# Mutating a minibinder against Proteus mirabilis PMI2039

Our starting design was an 87-residue minibinder that rested three of its helices against the UPF0231 protein PMI2039 from Proteus mirabilis. All structures and outcomes here came from a predictive model rather than measurement, so real binding may differ.

The target sequence: MDYEFQRDLTGGILARFSMDHEAIGYWLNDEIQGDISLIDQILTEMDEVKGSEKQWQLIGKEYSLSIDDEEIMVRANTLHFETDDLEEGMSYYDNESIAFCGLDDFATMLQKYRLFILENRRS

The starting binder: MIELLKRYFEIVEKRFGNSPFKDVVKAFEQIYQTALSALEAGEKADTKALKKERRQLAKQFNKKEQKHLANLVMDMIQIVNFIQANQ

Modelled complex:
Amino acid sequence: MDYEFQRDLTGGILARFSMDHEAIGYWLNDEIQGDISLIDQILTEMDEVKGSEKQWQLIGKEYSLSIDDEEIMVRANTLHFETDDLEEGMSYYDNESIAFCGLDDFATMLQKYRLFILENRRS
Amino acid sequence: MIELLKRYFEIVEKRFGNSPFKDVVKAFEQIYQTALSALEAGEKADTKALKKERRQLAKQFNKKEQKHLANLVMDMIQIVNFIQANQ
């Protein structure tokens, strides 16, 4: 899993991920948006899940994060059963809409993202 | 509310059963039957076990197929959770 972080002209943060992990970049850009307090919450939840029977998830507007002791999954929200439109959600099943990651690699990535946010603040 | 889960499977079969993902749908059906059997018995479906079954069955597939299976199972789990929350 390869990734890079950069600031845009407005000071916003842009993450880009290699093939098979694009959804993680989309999730960072659309749901996290450099929110340190949210990053810290996720890292804490990952520590509590690791080596346990616990599971944790964060359902966003467009993307959801799922955590268990074996894997991280980031996935585009596709199901709309409240509107009784189950089939429409399946049109979003594509290779870029979902990514898997190991817990240690995801934690390392989040810590680097966190560091990037702090080091690139105005001094 | 179990009928929502059966309807989901029917849509999956209709959309993907005669597609390049037909073998993924066959693997998904095994996981679906595990969930359906628990709900029909009046039991709580073990969603952690369903995810483990997904990972095991995914070993026979390439990355694209693994992602497709995960999409099907994770949406099914949302339906299962919805059914159980409304019992």

Binder helix 1 lay along a helical stretch of the target bearing L86, E87 and M90. Helix 3 faced target E53 and Q55 and the acidic cluster of D68, E70 and E71. Helix 4 ran from target D20, across Y93 and R75, to F81. Each mutant was compared with the best design up to that point, which we'll call the parent sequence.

## I11V and F16W

The first mutant had two changes in helix 1, where I11 touched target L86, E87 and M90, and F16 lay against M90 and Y93. In our computational screen, the pair was predicted to leave binding about unchanged, and neither was kept. The shorter valine no longer reached L86, while tryptophan retained both of phenylalanine's partners, suggesting some latitude in hydrophobic size.

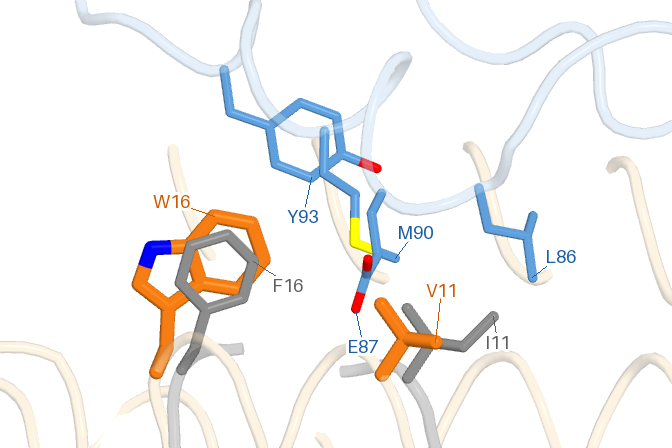
I11V and F16W near target L86, E87, M90 and Y93, with old side chains gray, new ones orange and target residues blue. Only one of the repeated predictions is pictured each time, with dashes for its possible hydrogen bonds; some don't hold up in repeat predictions, and the text doesn't count them.

## R55D

On binder helix 3, R55 formed salt bridges with target D68, E70 and E71. Relative to the parent sequence, R55D made a poorer predicted binder and was dropped. Aspartate gave up all three bridges and put a negative charge beside E70 and E71, probably turning attraction into repulsion.

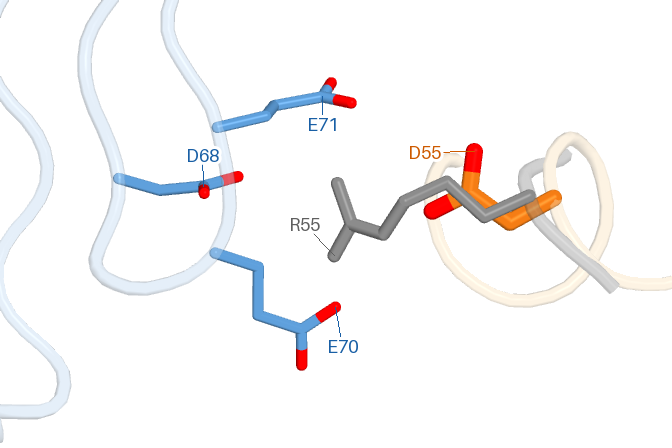
R55D beside target D68, E70 and E71.

## F82V

F82V replaced a ring on helix 4 that leaned on target F81. The modelled complex held together about as tightly as that of the parent sequence, so F82 stayed. Valine still reached F81, which suggests that this contact did not require two aromatic rings.

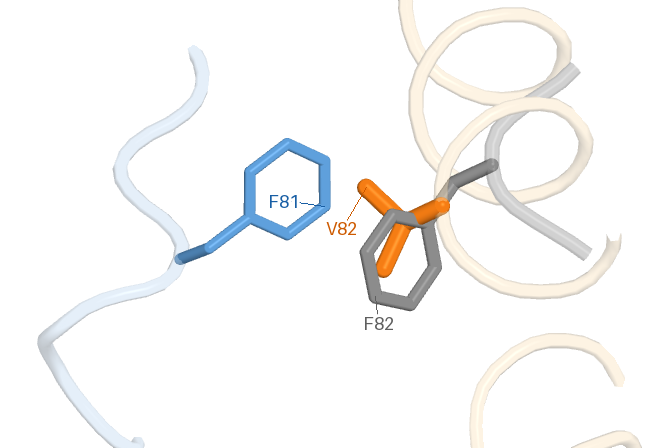
F82V next to target F81.

## V12A

Back on helix 1, V12 only grazed target M90. V12A likely favored complex formation, according to the model, and this mutant became the parent sequence. Alanine settled against M90, while binder R7 and Y8 gained contact with target L86, and binder R15 with target S91. In this background, a smaller side chain may have let the helix sit closer.

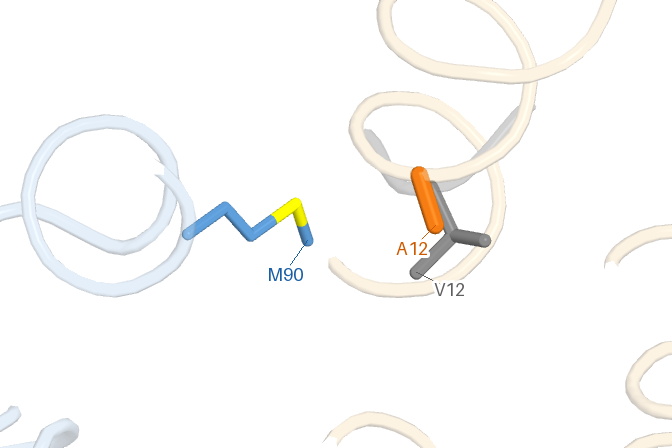
V12A alongside target M90.

## K51T

K51, on helix 3, donated a hydrogen bond to target Q55. Our screen predicted that K51T would leave binding essentially as it was, and the lysine was retained. Threonine lost the bond and merely brushed target D68, so that bond probably contributed little. Exposed polar groups can often bond to water just as well.

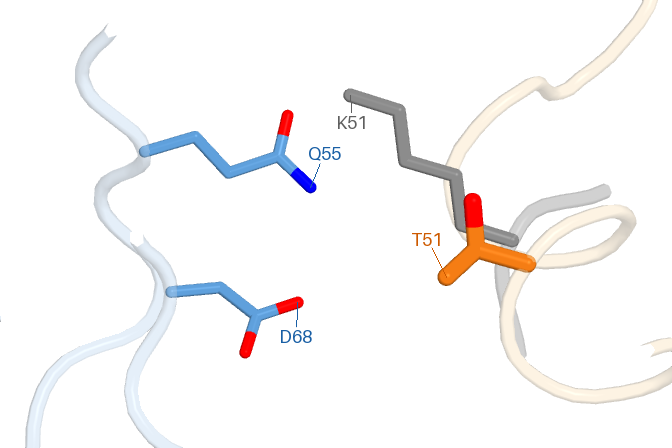
K51T with target Q55 and D68.

## R54M

One turn along, binder R54 made a salt bridge with target E71. Compared with the parent sequence, R54M gave a far poorer binder in the prediction and was discarded. Methionine found no stable partner, and the whole binder shifted, losing the hydrogen bond from its Y8 to target Y93. Methionine is long but uncharged, so the charge pair may have helped hold the binder in position.

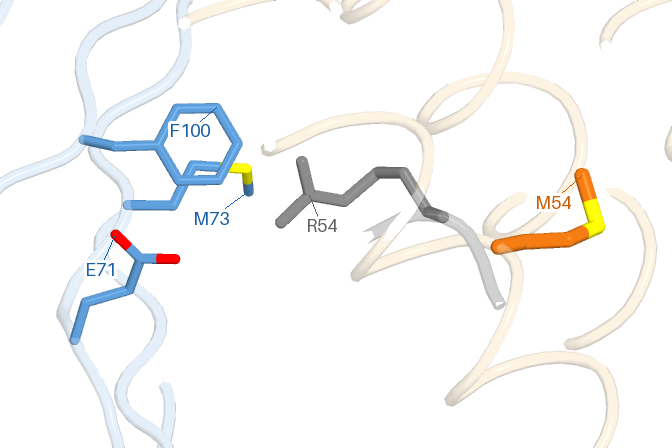
R54M near target E71, M73 and F100.

## R54Y

The next mutant exchanged that same arginine, the partner of target E71, for tyrosine. This complex was predicted to be much less tight than that of the parent sequence, and R54 remained. Tyrosine also made no lasting target contact, and binder K48 and K51 lost their hydrogen bonds to the target. Apparently neither a flexible hydrophobic chain nor a polar ring could replace the salt bridge.

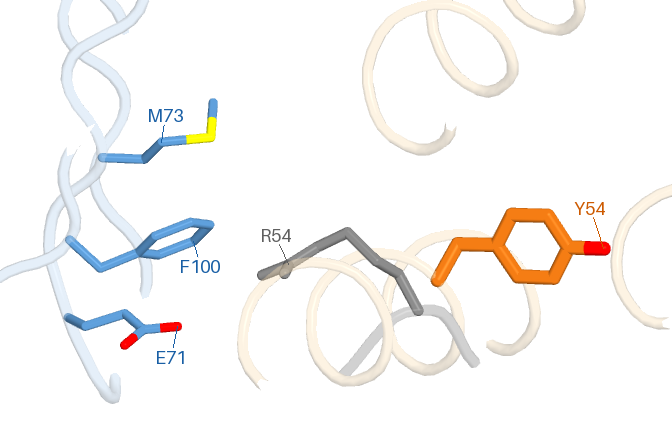
R54Y near target E71, M73 and F100.

## K48L

Earlier in helix 3, K48 hydrogen-bonded to the backbone of target E53 and rested on Q55. K48L was expected to favor complex formation, and it joined V12A in the parent sequence. Leucine lay against target E53, Q55 and D68, and binder T47 gained a hydrogen bond to Q55. Even polar side chains have carbon stems, and covering them may have been worth more than the bond from a flexible lysine.

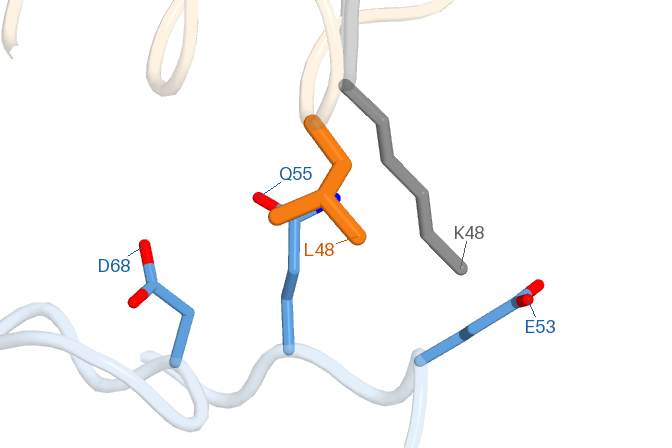
K48L among target E53, Q55 and D68.

## A12V

With L48 in place, A12V restored the original valine where alanine sat against target M90. The screen predicted no real change in binding, so A12 stayed. Valine again only skimmed M90, while binder K63 regained a salt bridge with target D20. Alanine's earlier advantage may therefore have depended on the rest of the sequence.

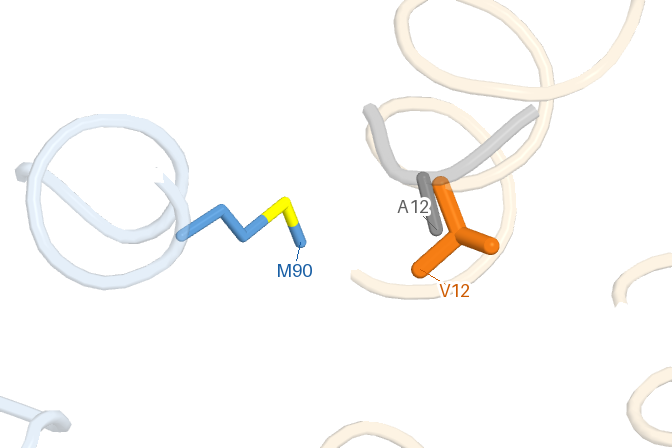
A12V alongside target M90.

## I11V and F82Q

This mutant altered I11 on helix 1, which touched target L86, E87 and M90, and F82 on helix 4, which touched F81. Relative to the parent sequence, it was an equivalent binder in the model and was not adopted. Both new side chains kept those partners, another hint that position 82 did not need a ring.

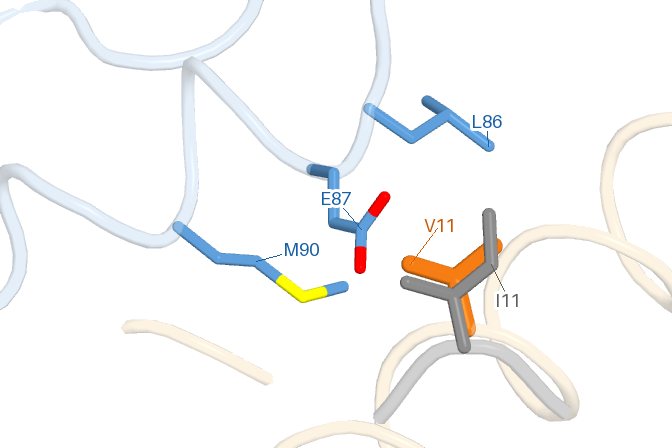
I11V beside target L86, E87 and M90.

## M74V

In the middle of helix 4, M74 lay across the target's strand residues M73 and R75. The modelled M74V complex was probably less tight than that of the parent sequence, and the mutation was left behind. Valine touched both residues, but binder K67 lost its salt bridge to target D20 and its contact with F100. A short, branched side chain may have suited this helix less well.

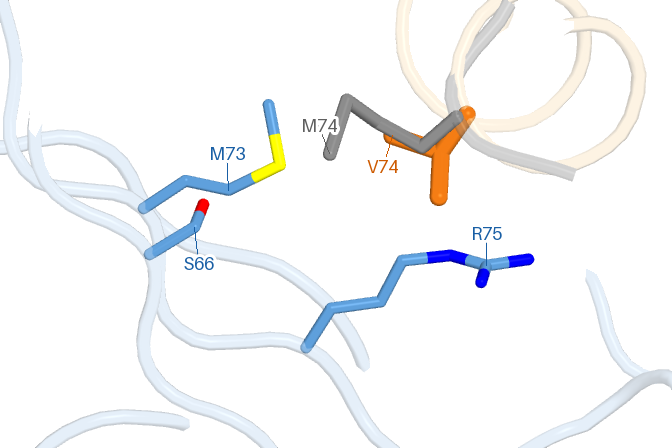
M74V with target S66, M73 and R75.

## K52Y

K52, on helix 3, made only glancing contact with target E70. K52Y likely disfavored complex formation, by the model's estimate, and was not kept. Tyrosine hardly engaged E70 either, so the local contacts don't explain the result. One possibility is that lysine's charge had attracted the acidic cluster from a distance.

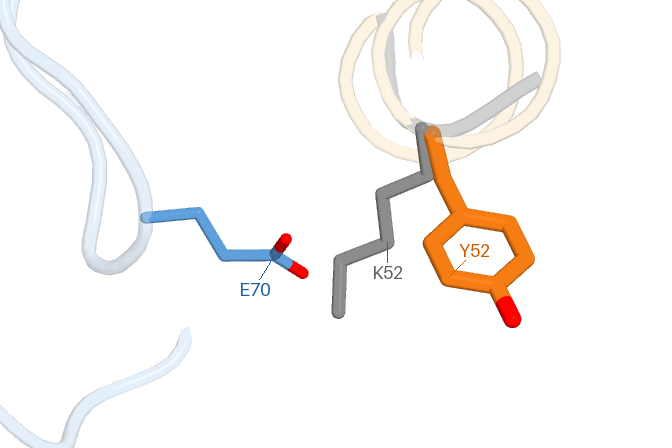
K52Y next to target E70.

## Y8F and N71H

On helix 1, Y8 touched target L86 and M90 and hydrogen-bonded to Y93. On helix 4, N71 rested against target Y93 and I98. In our screen, Y8F with N71H was predicted to strengthen binding slightly, and both entered the parent sequence.

Phenylalanine kept the hydrophobic contacts but lacked the hydroxyl for bonding to Y93. Histidine retained asparagine's partners and added hydrogen bonds to target R75, S97 and the backbone of D94. Those bonds may have helped, but the mutations arrived together, so we can't credit either alone.

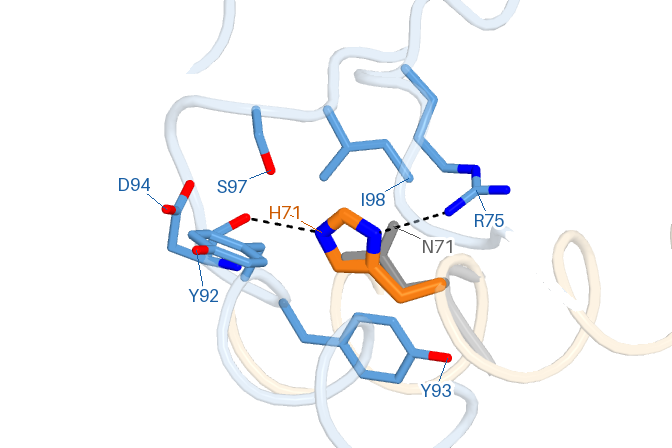
N71H among target R75, Y92, Y93, D94, S97 and I98.

## R7H and R55Y

By now, R7 on helix 1 formed a salt bridge with target D84, while R55 still paired with the acidic cluster. Replacing both made a poorer predicted binder than the parent sequence, so the arginines stayed. Histidine scarcely reached target L86, and tyrosine lay on E70 and E71 without any salt bridge. Lost charge pairing is a plausible cause, consistent with R55D, though either mutation could have contributed.

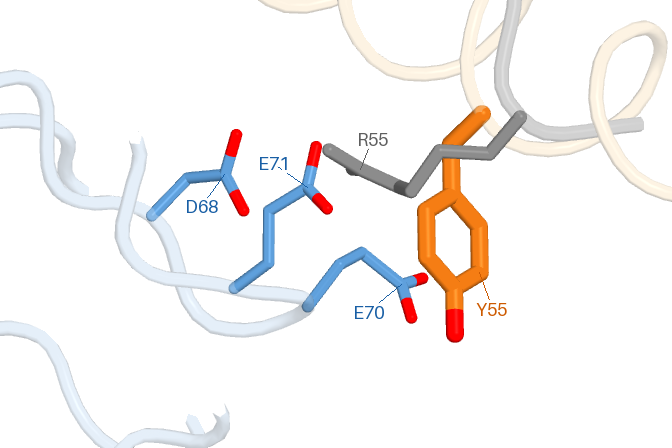
R55Y beside target D68, E70 and E71.

## R15Y

R15, on helix 1, stretched along target E87, M90 and S91 and formed a salt bridge with E87. The R15Y complex was computed to be about as tight as that of the parent sequence, which was retained. Tyrosine covered the same three residues without the bridge, so here surface contact seemed sufficient.

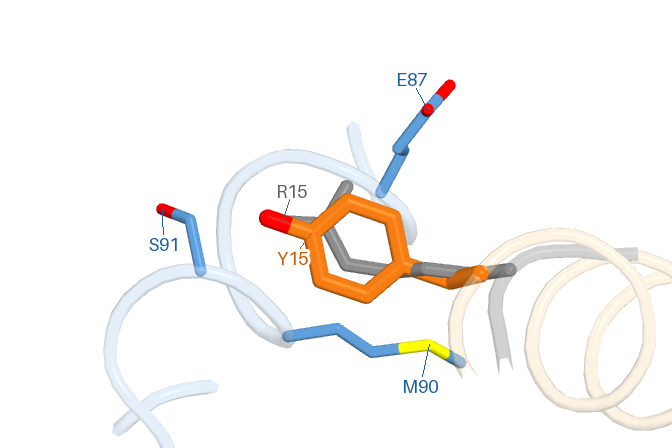
R15Y with target E87, M90 and S91.

## M74Q

M74Q put glutamine where the binder's methionine met target M73 and R75. The model suggested that complex formation was largely unaffected, and M74 stayed. Glutamine kept both contacts. Like methionine, and unlike valine, it is long and unbranched near the backbone, so shape may have mattered more than hydrophobicity.

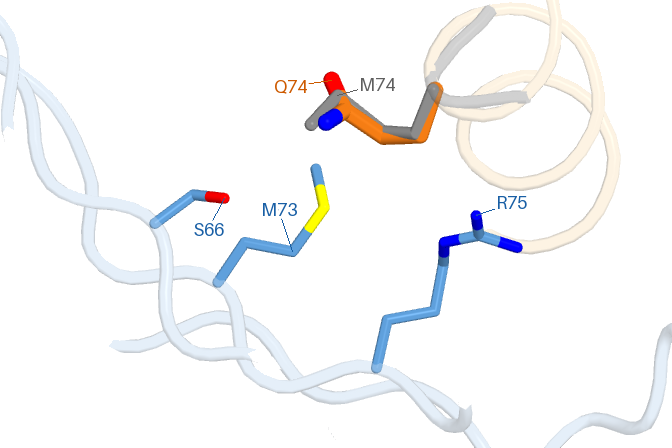
M74Q with target S66, M73 and R75.

## H71Q

Binder H71 hydrogen-bonded to target R75, S97 and the D94 backbone, and also touched Y93 and I98. Against the parent sequence, H71Q gave a comparable predicted binder and was not carried forward. Glutamine lost those bonds but stayed against Y93 and I98, with its backbone bonding to Y93. Histidine's network thus appeared dispensable, a reason for caution in crediting it with the earlier gain.

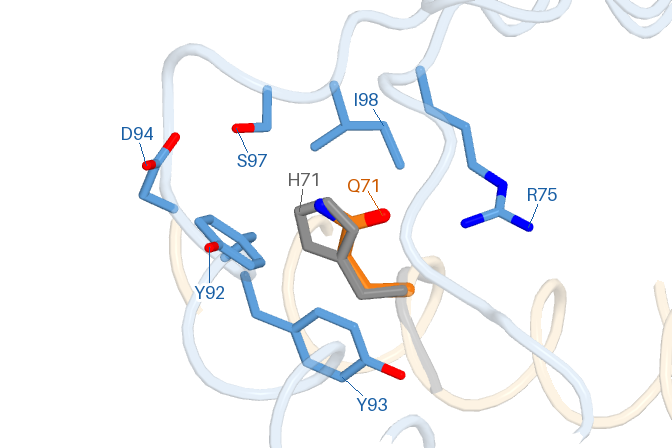
H71Q among target R75, Y92, Y93, D94, S97 and I98.

## A12I

A12I placed a larger, branched side chain where the helix 1 alanine met target M90. The modelled complex was about as tight as that of the parent sequence, and alanine remained. Isoleucine only brushed target M90 and Y93. Binder R15 and F16 lost contact with M90 while binder L4 picked up target L86, so the helix seemed to absorb the bulk by trading contacts.

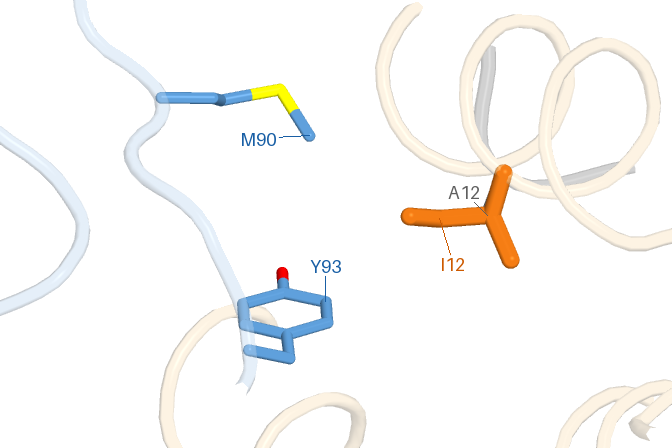
A12I near target M90 and Y93.

## The design with Y8F, V12A, K48L and N71H

The best design overall carried these four mutations. It was predicted to bind far better than the starting design, and its interface was modelled with confidence.

Its sequence: MIELLKRFFEIAEKRFGNSPFKDVVKAFEQIYQTALSALEAGEKADTLALKKERRQLAKQFNKKEQKHLAHLVMDMIQIVNFIQANQ

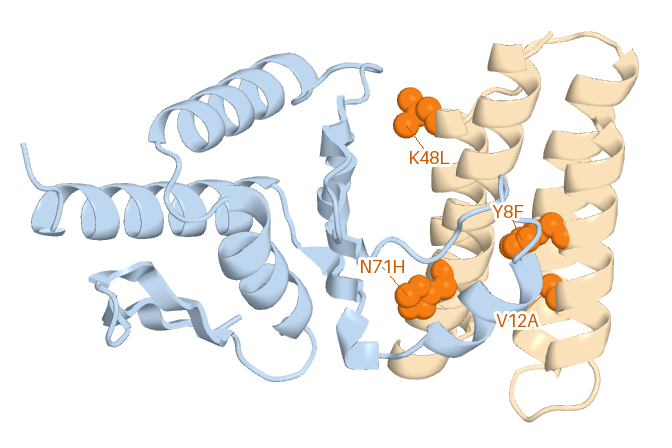
The whole final complex, with the target pale blue, the binder pale orange and the side chains changed by Y8F, V12A, K48L and N71H as orange spheres.

So what did this target want? The predictions most clearly favored positive charge on binder helix 3, with arginines at 54 and 55 facing target D68, E70 and E71, and lysine over tyrosine at 52. At the edge of that patch, they preferred leucine at 48.

On helix 1, they favored hydrophobic contact around target L86 and M90, supplied by F8, I11, A12 and F16, although alanine's advantage appeared in only one background. On helix 4, they accepted histidine or glutamine at 71 and a long side chain at 74. Binder K67 and D75 made extensive polar contacts but were never mutated, so their importance went untested. Positions 15, 51 and 82 tolerated the substitutions tried.

The changes to avoid, by these predictions, were reversing the charge at 55, putting tyrosine at 52, probably putting valine at 74, and above all trading the arginine at 54 for an uncharged residue.